# A minibinder against a bacterial lipoyl-binding domain

Let's begin with the surface our binder covers: an exposed strand, the turn leading into it, and a neighbouring loop with both hydrophobic and acidic side chains. These belong to our target, a bacterial lipoyl-binding domain-containing protein, whose chain ends in a long, arginine-rich tail.

Here is the target: MPNTVIKMPQLGESVAEGTIGRWLKKPGDRVERDEPLVEIQTDKVNAEVPSPVAGILQQILLPEGTTASVKTDMAIIGDESPDAASPPSASDAPGAQGPEGTTSQRTPLRRRR

And here is the starting minibinder, 91 residues long: QYYNGGPIRFTFKNKDVDGADIILGMLRNAESPYQAERAIESIYAQRDYFSKQDLINAIVRYAGENYRNYYSKYSKDELIDILKEYAIEAQ

The predicted pose of the binder on its target:
Amino acid sequence: MPNTVIKMPQLGESVAEGTIGRWLKKPGDRVERDEPLVEIQTDKVNAEVPSPVAGILQQILLPEGTTASVKTDMAIIGDESPDAASPPSASDAPGAQGPEGTTSQRTPLRRRR
Amino acid sequence: QYYNGGPIRFTFKNKDVDGADIILGMLRNAESPYQAERAIESIYAQRDYFSKQDLINAIVRYAGENYRNYYSKYSKDELIDILKEYAIEAQ
Repeated sequence: MPNTVIKMPQLGESVAEGTIGRWLKKPGDRVERDEPLVEIQTDKVNAEVPSPVAGILQQILLPEGTTASVKTDMAIIGDESPDAASPPSASDAPGAQGPEGTTSQRTPLRRRR
Repeated sequence: QYYNGGPIRFTFKNKDVDGADIILGMLRNAESPYQAERAIESIYAQRDYFSKQDLINAIVRYAGENYRNYYSKYSKDELIDILKEYAIEAQ
């Protein structure tokens, strides 16, 4: 099972970085999907970032008080104790653009409700 | 809603925070239709932080500015559903 790398989220389109406020879990802790892992602070919001998967928090890569760019690796979640993992790639996420790359060419969507 | 707070819980630091900026940033985190849907669930769970205008501002980034008036007739909940469709399709 490959490890899941938790990256500094984008917490606003204009926000380039966040600061680790505190870790809510420690290496070795079991985490559930959607369980809060870390409090991040930006100039716009304070946020709790949850684990996207269940597993074991294997490693914290950004200590409390660290300011880091969006997509910087913050932590590693795996399915075994901290000594059993493939090394993750550093912040290698694609450079997604905003949705404005599309011209207005079709009828706006409408969902039933 | 069975979430206890969705994927990311947040608190705005002040009244001047641009809600569409937050929405579009959160949607940019998504790398799959599933992750886009999870981001929308966070937006819905905390929808009291967002106005209809914030949602329309985010939607027209997908639909085009010339459709802005088309969306003014929808409720906040309907606008979130519409944004969900755009965000999933963008994946």

At the outset, the binder's first strand pairs with the target's strand around Asn46 and Glu48. Its first helix lies against the target's loop from Pro9 to Ser14, and several of its tyrosines meet the tail.

All the structures and binding outcomes here are computational estimates, and none has been measured. Each design puts mutations into the best binder so far, which we'll call the parent.

## Arg38 to Phe and Tyr74 to Arg

With Arg38 to Phe and Tyr74 to Arg, predicted binding weakens. Arg38, in the second helix, forms a salt bridge with the target's Asp34, which phenylalanine cannot do. Loop residue Tyr74 rests against the target's Arg110 and hydrogen-bonds to it, while its replacement finds no lasting partner. The binder also shifts, and either loss could be responsible.

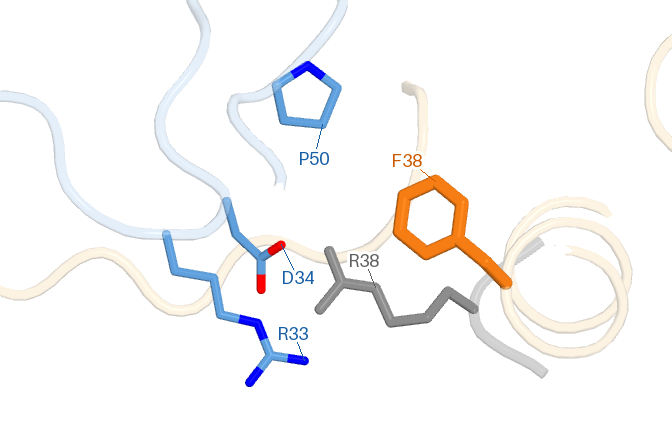
Arg38 to Phe, with the old side chain gray, the new one orange, and the target's Arg33, Asp34 and Pro50 blue. Here and below, any dashes link polar atoms that lie close in one sampled model; a bond that most other predictions lack is treated as absent in the text.

## Arg9 to Lys and Glu89 to Asp

With Arg9 to Lys and Glu89 to Asp, the binder is predicted to hold the target about as tightly. Position 9 pairs with the target's Glu48 through its backbone, so lysine keeps that hydrogen bond. In the last helix, the shorter Asp89 loses the salt bridge to the target's Arg106, apparently at little cost. We keep the parent.

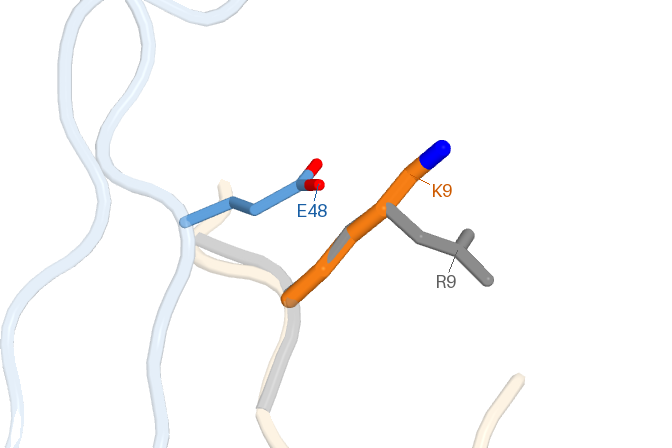
Arg9 to Lys, beside the target's Glu48.

## Tyr3 to Ala and Tyr62 to Met

The binder bearing Tyr3 to Ala and Tyr62 to Met underperforms the parent in predicted binding. Position 3 only grazes the target's Asp34 with either side chain. The clearer change is in the third helix, where Tyr62 lies against the target's Pro99 and methionine does not. Aromatic rings sit well on proline, so that loss may contribute.

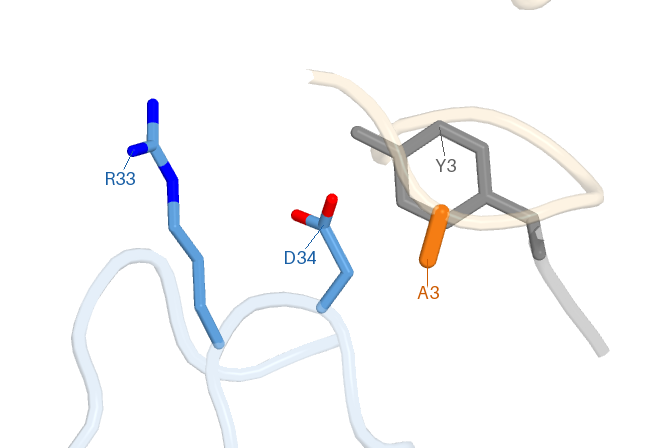
Tyr3 to Ala, with the target's Arg33 and Asp34.

## Arg61 to His and Tyr74 to Glu

If you change Arg61 to His and Tyr74 to Glu, predicted binding goes down sharply. Arg61 reaches from the third helix to form a salt bridge with the target's Glu13, which the shorter, mostly neutral histidine hardly reaches. Glu74 loses the tyrosine's hold on the target's Arg110. The binder also moves, bringing its own Glu65 near the target's Glu13, where the two acids probably repel.

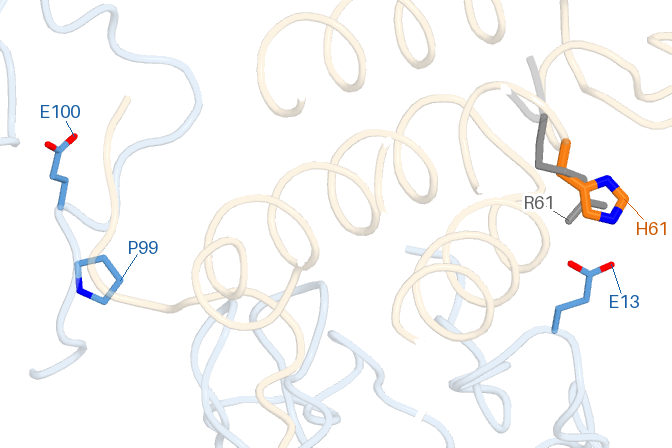
Arg61 to His, with the target's Glu13, Pro99 and Glu100.

## Tyr74 to Glu and Glu85 to Arg

With Tyr74 to Glu and Glu85 to Arg, computed binding weakens greatly. Position 74 again lets go of the target's Arg110. Glu85, in the last helix, brushes the positively charged tail, where an arginine is plausibly less welcome. Notice that the effects spread: as the binder shifts, its unchanged Arg61 loses the salt bridge to the target's Glu13.

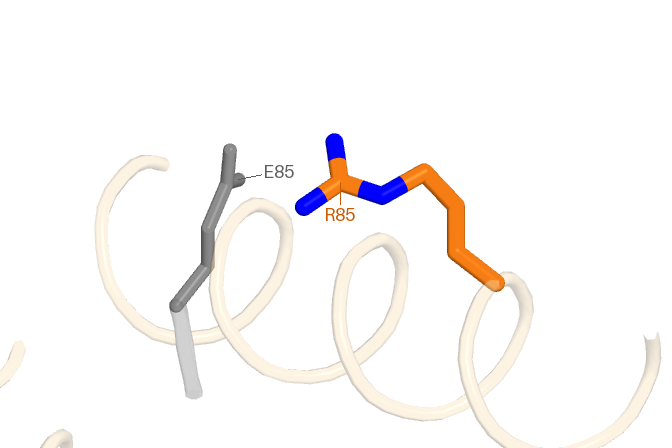
Glu85 to Arg, with the old binder laid onto the new pose and no target residue near enough to draw.

## Gly25 to Tyr and Met26 to Ile

With Gly25 to Tyr and Met26 to Ile, the binder is expected to bind far less tightly. Both positions lie in the first helix, where Gly25 skims the target's Gln10, Gly12 and Glu13. Having no side chain, glycine lets a helix approach a loop closely, and a tyrosine ring may simply not fit. That is an inference, because this design cannot be placed reliably on the target.

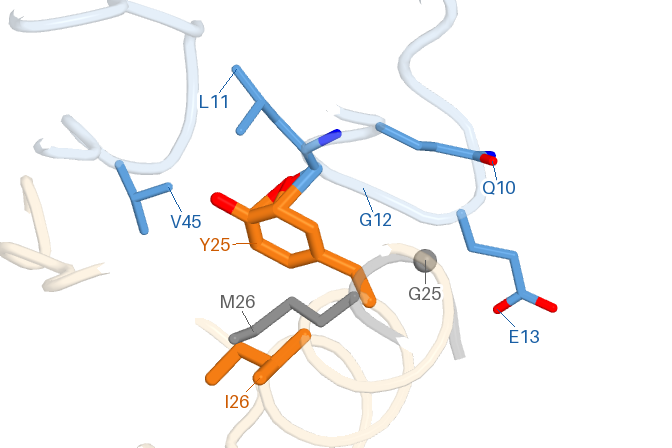
Gly25 to Tyr and Met26 to Ile, with the target's Gln10 through Glu13 and Val45.

## Asn66 to Asp and Tyr86 to Lys

The binder bearing Asn66 to Asp and Tyr86 to Lys falls short of the parent in modelled binding. Loop position 66 has no stable partner before or after. Tyr86, in the last helix, lies against the target's Pro108 and Leu109 and hydrogen-bonds to the latter's backbone. Lysine keeps none of this, and the binder's Tyr67, Tyr70 and Tyr71 also leave that proline. Still, we can't separate those losses from the added charge at position 66.

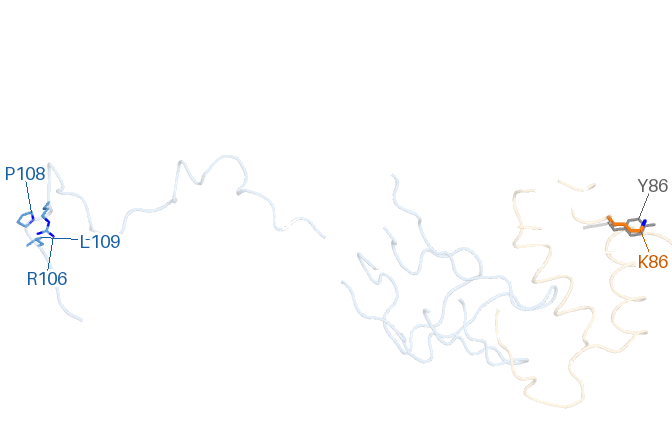
Tyr86 to Lys, with the target's Arg106, Pro108 and Leu109.

## Leu24 to Met and Tyr86 to Phe

If you change Leu24 to Met and Tyr86 to Phe, computed binding goes down. In the first helix, methionine rests on the target's Glu13 as leucine does. Phenylalanine lacks tyrosine's hydroxyl, and position 86 loses both its hydrogen bond and its packing with the tail. The binder also shifts, taking its Asn29 off the target's Pro9, so the cost could arise in either region.

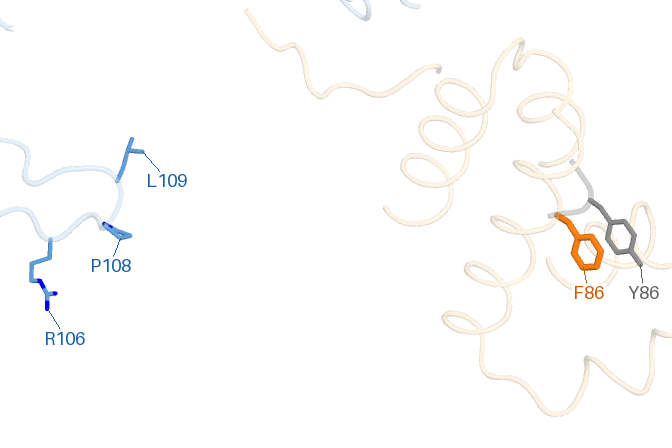
Tyr86 to Phe, with the target's Arg106, Pro108 and Leu109.

## Tyr34 to Glu and Ser51 to Lys

With Tyr34 to Glu and Ser51 to Lys, predicted binding improves. Tyr34, in the second helix, gives up a hydrogen bond to the target's Arg33, and neither Glu34 nor loop residue Lys51 makes a lasting contact. So the contacts don't explain the gain, although an acid may suit the neighbourhood of that arginine. This design becomes the parent.

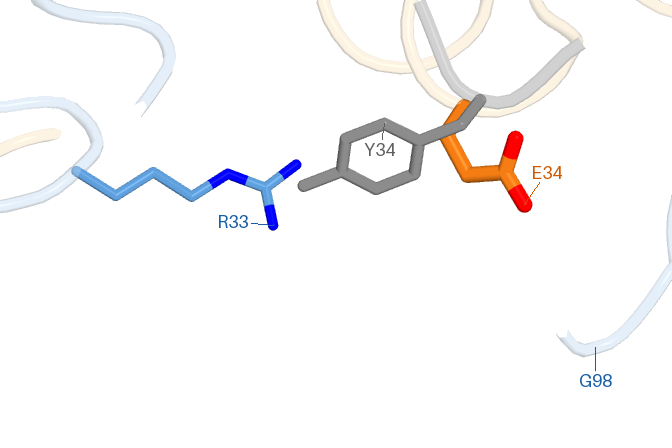
Tyr34 to Glu, with the target's Arg33 and Gly98.

## Ala39 to Val and Tyr74 to Leu

With Ala39 to Val and Tyr74 to Leu, the binder is predicted to bind less tightly than its new parent. Position 39, in the second helix, has no settled contact either way. Tyr74 now leans on the target's Arg111; leucine loses that, and the binder shifts. Every replacement of Tyr74 so far accompanies a setback, which suggests the tyrosine is useful, though it never changes alone.

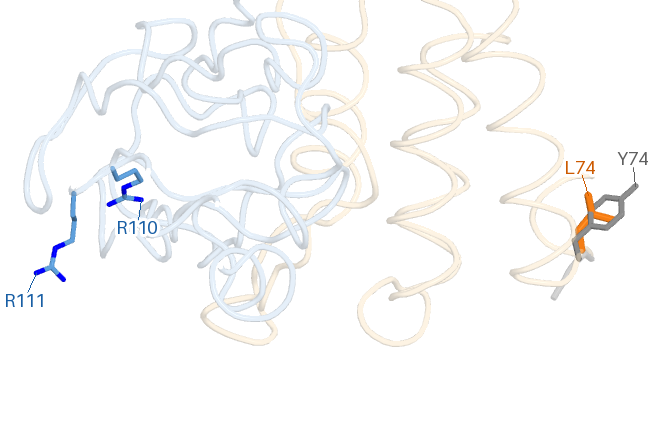
Tyr74 to Leu, with the target's Arg110 and Arg111.

## Ile22 to Leu and Glu89 to Ile

The binder bearing Ile22 to Leu and Glu89 to Ile trails the parent in computed binding. From the first helix, Ile22 fits against the target's Lys44 and Val45. Leucine, the same size but branched differently, meets the target's Leu11 instead. Position 89 loses only a faint touch on the target's Arg106, so side-chain shape at 22 is the likelier explanation.

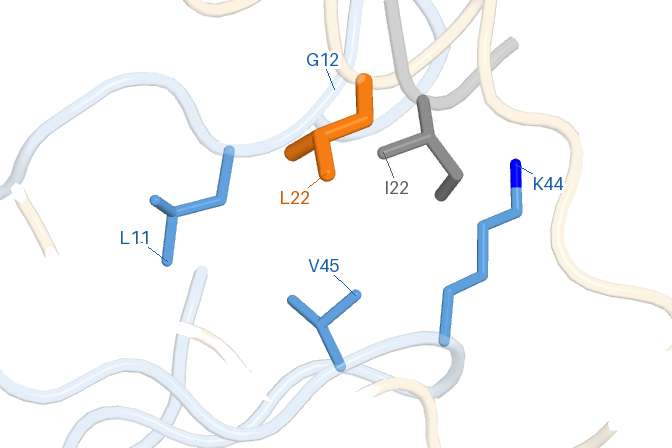
Ile22 to Leu, with the target's Leu11, Gly12, Lys44 and Val45.

## Tyr49 to Lys and Tyr86 to Lys

If you change Tyr49 to Lys and Tyr86 to Lys, predicted binding goes up. Position 49, in the second helix, has no regular partner, and position 86 releases the target's Leu109. But the binder resettles, adding contacts from its Ile8 to the target's Pro9 and from its Phe10 to the target's Val45. That hydrophobic packing may account for the gain.

We have already seen Lys86 in a losing design, so the outcome seems to depend on the accompanying mutation or the parent. Both lysines carry forward.

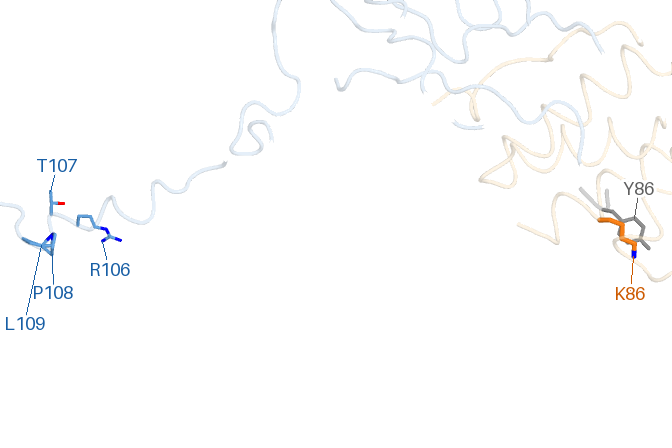
Tyr86 to Lys, with the target's Arg106 through Leu109.

## Ala39 to Val and Asp48 to Glu

With Ala39 to Val and Asp48 to Glu, modelled binding improves. Both sit in the second helix without consistently touching the target, so contacts offer no explanation. Glutamate generally suits a helix better than aspartate, but we can't credit either mutation alone. Both go into the new parent.

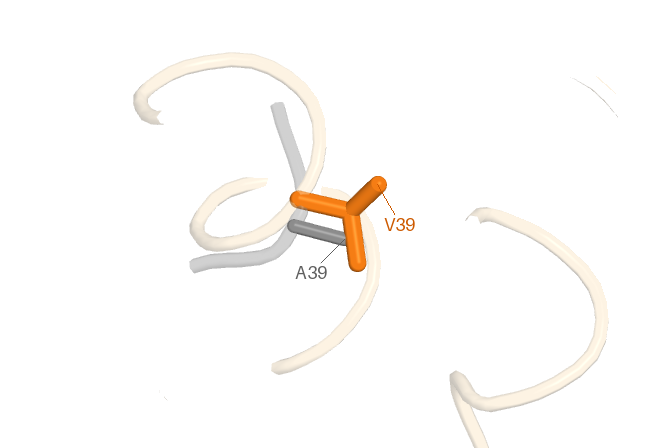
Ala39 to Val, with no target residue close enough to draw.

## Tyr3 to Phe and Asn29 to Asp

With Tyr3 to Phe and Asn29 to Asp, the binder is expected to hold the target less tightly. Position 3 stays at the fringe. In the first helix, Asp29 keeps the hydrogen bond to the backbone of the target's Gln10 and gains a salt bridge with its Lys71, but leaves its Pro9. The binder's Pro7 and Arg28 also lose their packing against the target's Asp34 and Gln10, respectively. A new salt bridge, it seems, need not repay lost packing.

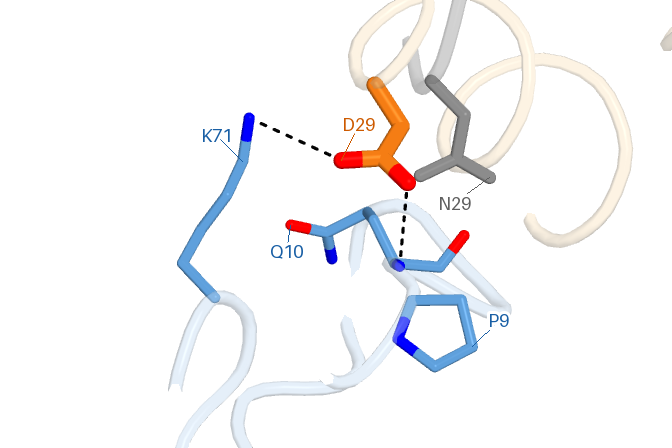
Asn29 to Asp, with the target's Pro9, Gln10 and Lys71.

## Phe10 to Tyr and Gly25 to Leu

The binder bearing Phe10 to Tyr and Gly25 to Leu falls far below the parent in predicted binding. Its placement is too uncertain to read new contacts. In the parent, Phe10 covers the target's Val45 and Ala47, a nonpolar patch where a hydroxyl could be costly to bury. And once again, bulk at position 25 coincides with a large drop, which points to crowding against the target's loop.

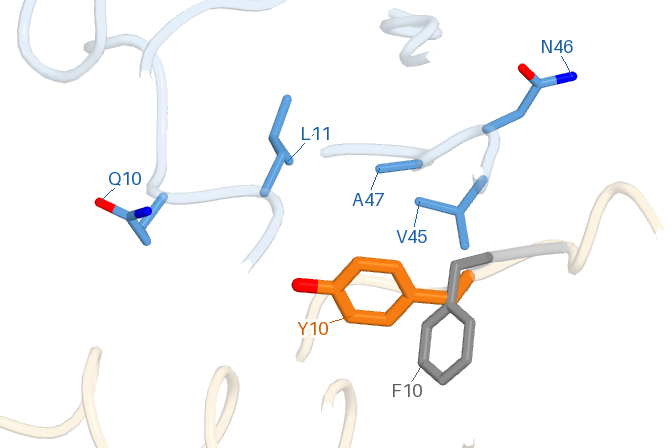
Phe10 to Tyr, with the target's Gln10, Leu11 and Val45 through Ala47.

## Gly5 to Lys and Met26 to Ile

If you change Gly5 to Lys and Met26 to Ile, computed binding stays about level. Loop residue Lys5 only brushes the target's Glu32 and Asp34. Ile26 settles onto the target's Leu11, which methionine scarcely touches, but the binder's Ile8 leaves that leucine and its Pro7 leaves the target's Asp34. These changes may cancel, and we keep the parent. Tolerance of Ile26 here also casts more suspicion on Tyr25 in their earlier pairing.

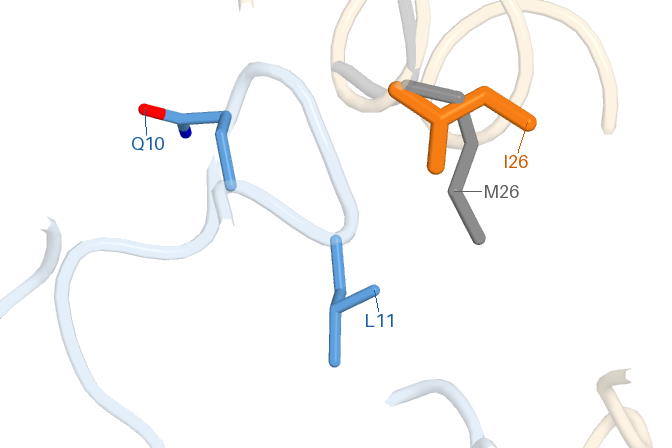
Met26 to Ile, with the old binder laid onto the new pose beside the target's Gln10 and Leu11.

## Glu34 to Arg and Asn66 to Asp

With Glu34 to Arg and Asn66 to Asp, predicted binding weakens. Neither position engages the target steadily before or after, so the contacts leave this unexplained. Arg34 might be repelled by the target's Arg33, but Asp66 has now appeared in two losing designs and could equally be the cause.

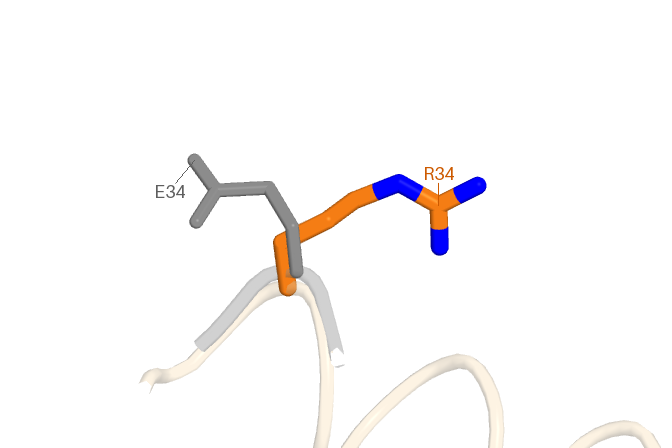
Glu34 to Arg, with no target residue within drawing range.

## The mutations carried forward

Our best design is the one that adds Ala39 to Val and Asp48 to Glu on top of Tyr34 to Glu, Ser51 to Lys, Tyr49 to Lys and Tyr86 to Lys.

Here is its sequence: QYYNGGPIRFTFKNKDVDGADIILGMLRNAESPEQAERVIESIYAQREKFKKQDLINAIVRYAGENYRNYYSKYSKDELIDILKEKAIEAQ

It is predicted to bind far better than the starting binder, with a confidently modelled interface. Yet none of its new side chains makes a lasting target contact, and the tail is no longer part of the site.

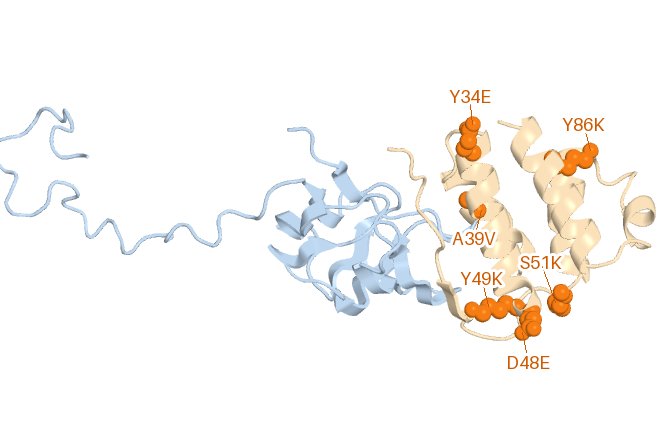
The whole final complex, with the target pale blue, the binder pale orange, and side chains that differ from the start as orange spheres.

So what does this target want? The predictions favor a binder strand whose positions 9, 11 and 13 pair through the backbone with the target's Glu48, Asn46 and Lys44. Around it they favor hydrophobic side chains: Ile8 against the target's Pro9 and Leu11, and Phe10, Phe12 and Ile22 around its Val45.

Along the target's loop, they favor the binder's Asp21 and a neutral Asn29 for hydrogen bonds to the backbone, with tiny Gly25 between them. They also favor long, positive side chains facing the acids, with the binder's Arg28 and Arg61 at the target's Glu13 and its Arg38 at the target's Asp34.

Remembering that the mutations all come in pairs, the predictions argue against bulk at binder position 25, against reshaping Ile22, and against giving up Arg38, Arg61 or, more tentatively, Tyr74. The designs they favor preserve the residues that grip the target's strand and loop, and vary positions outside that core.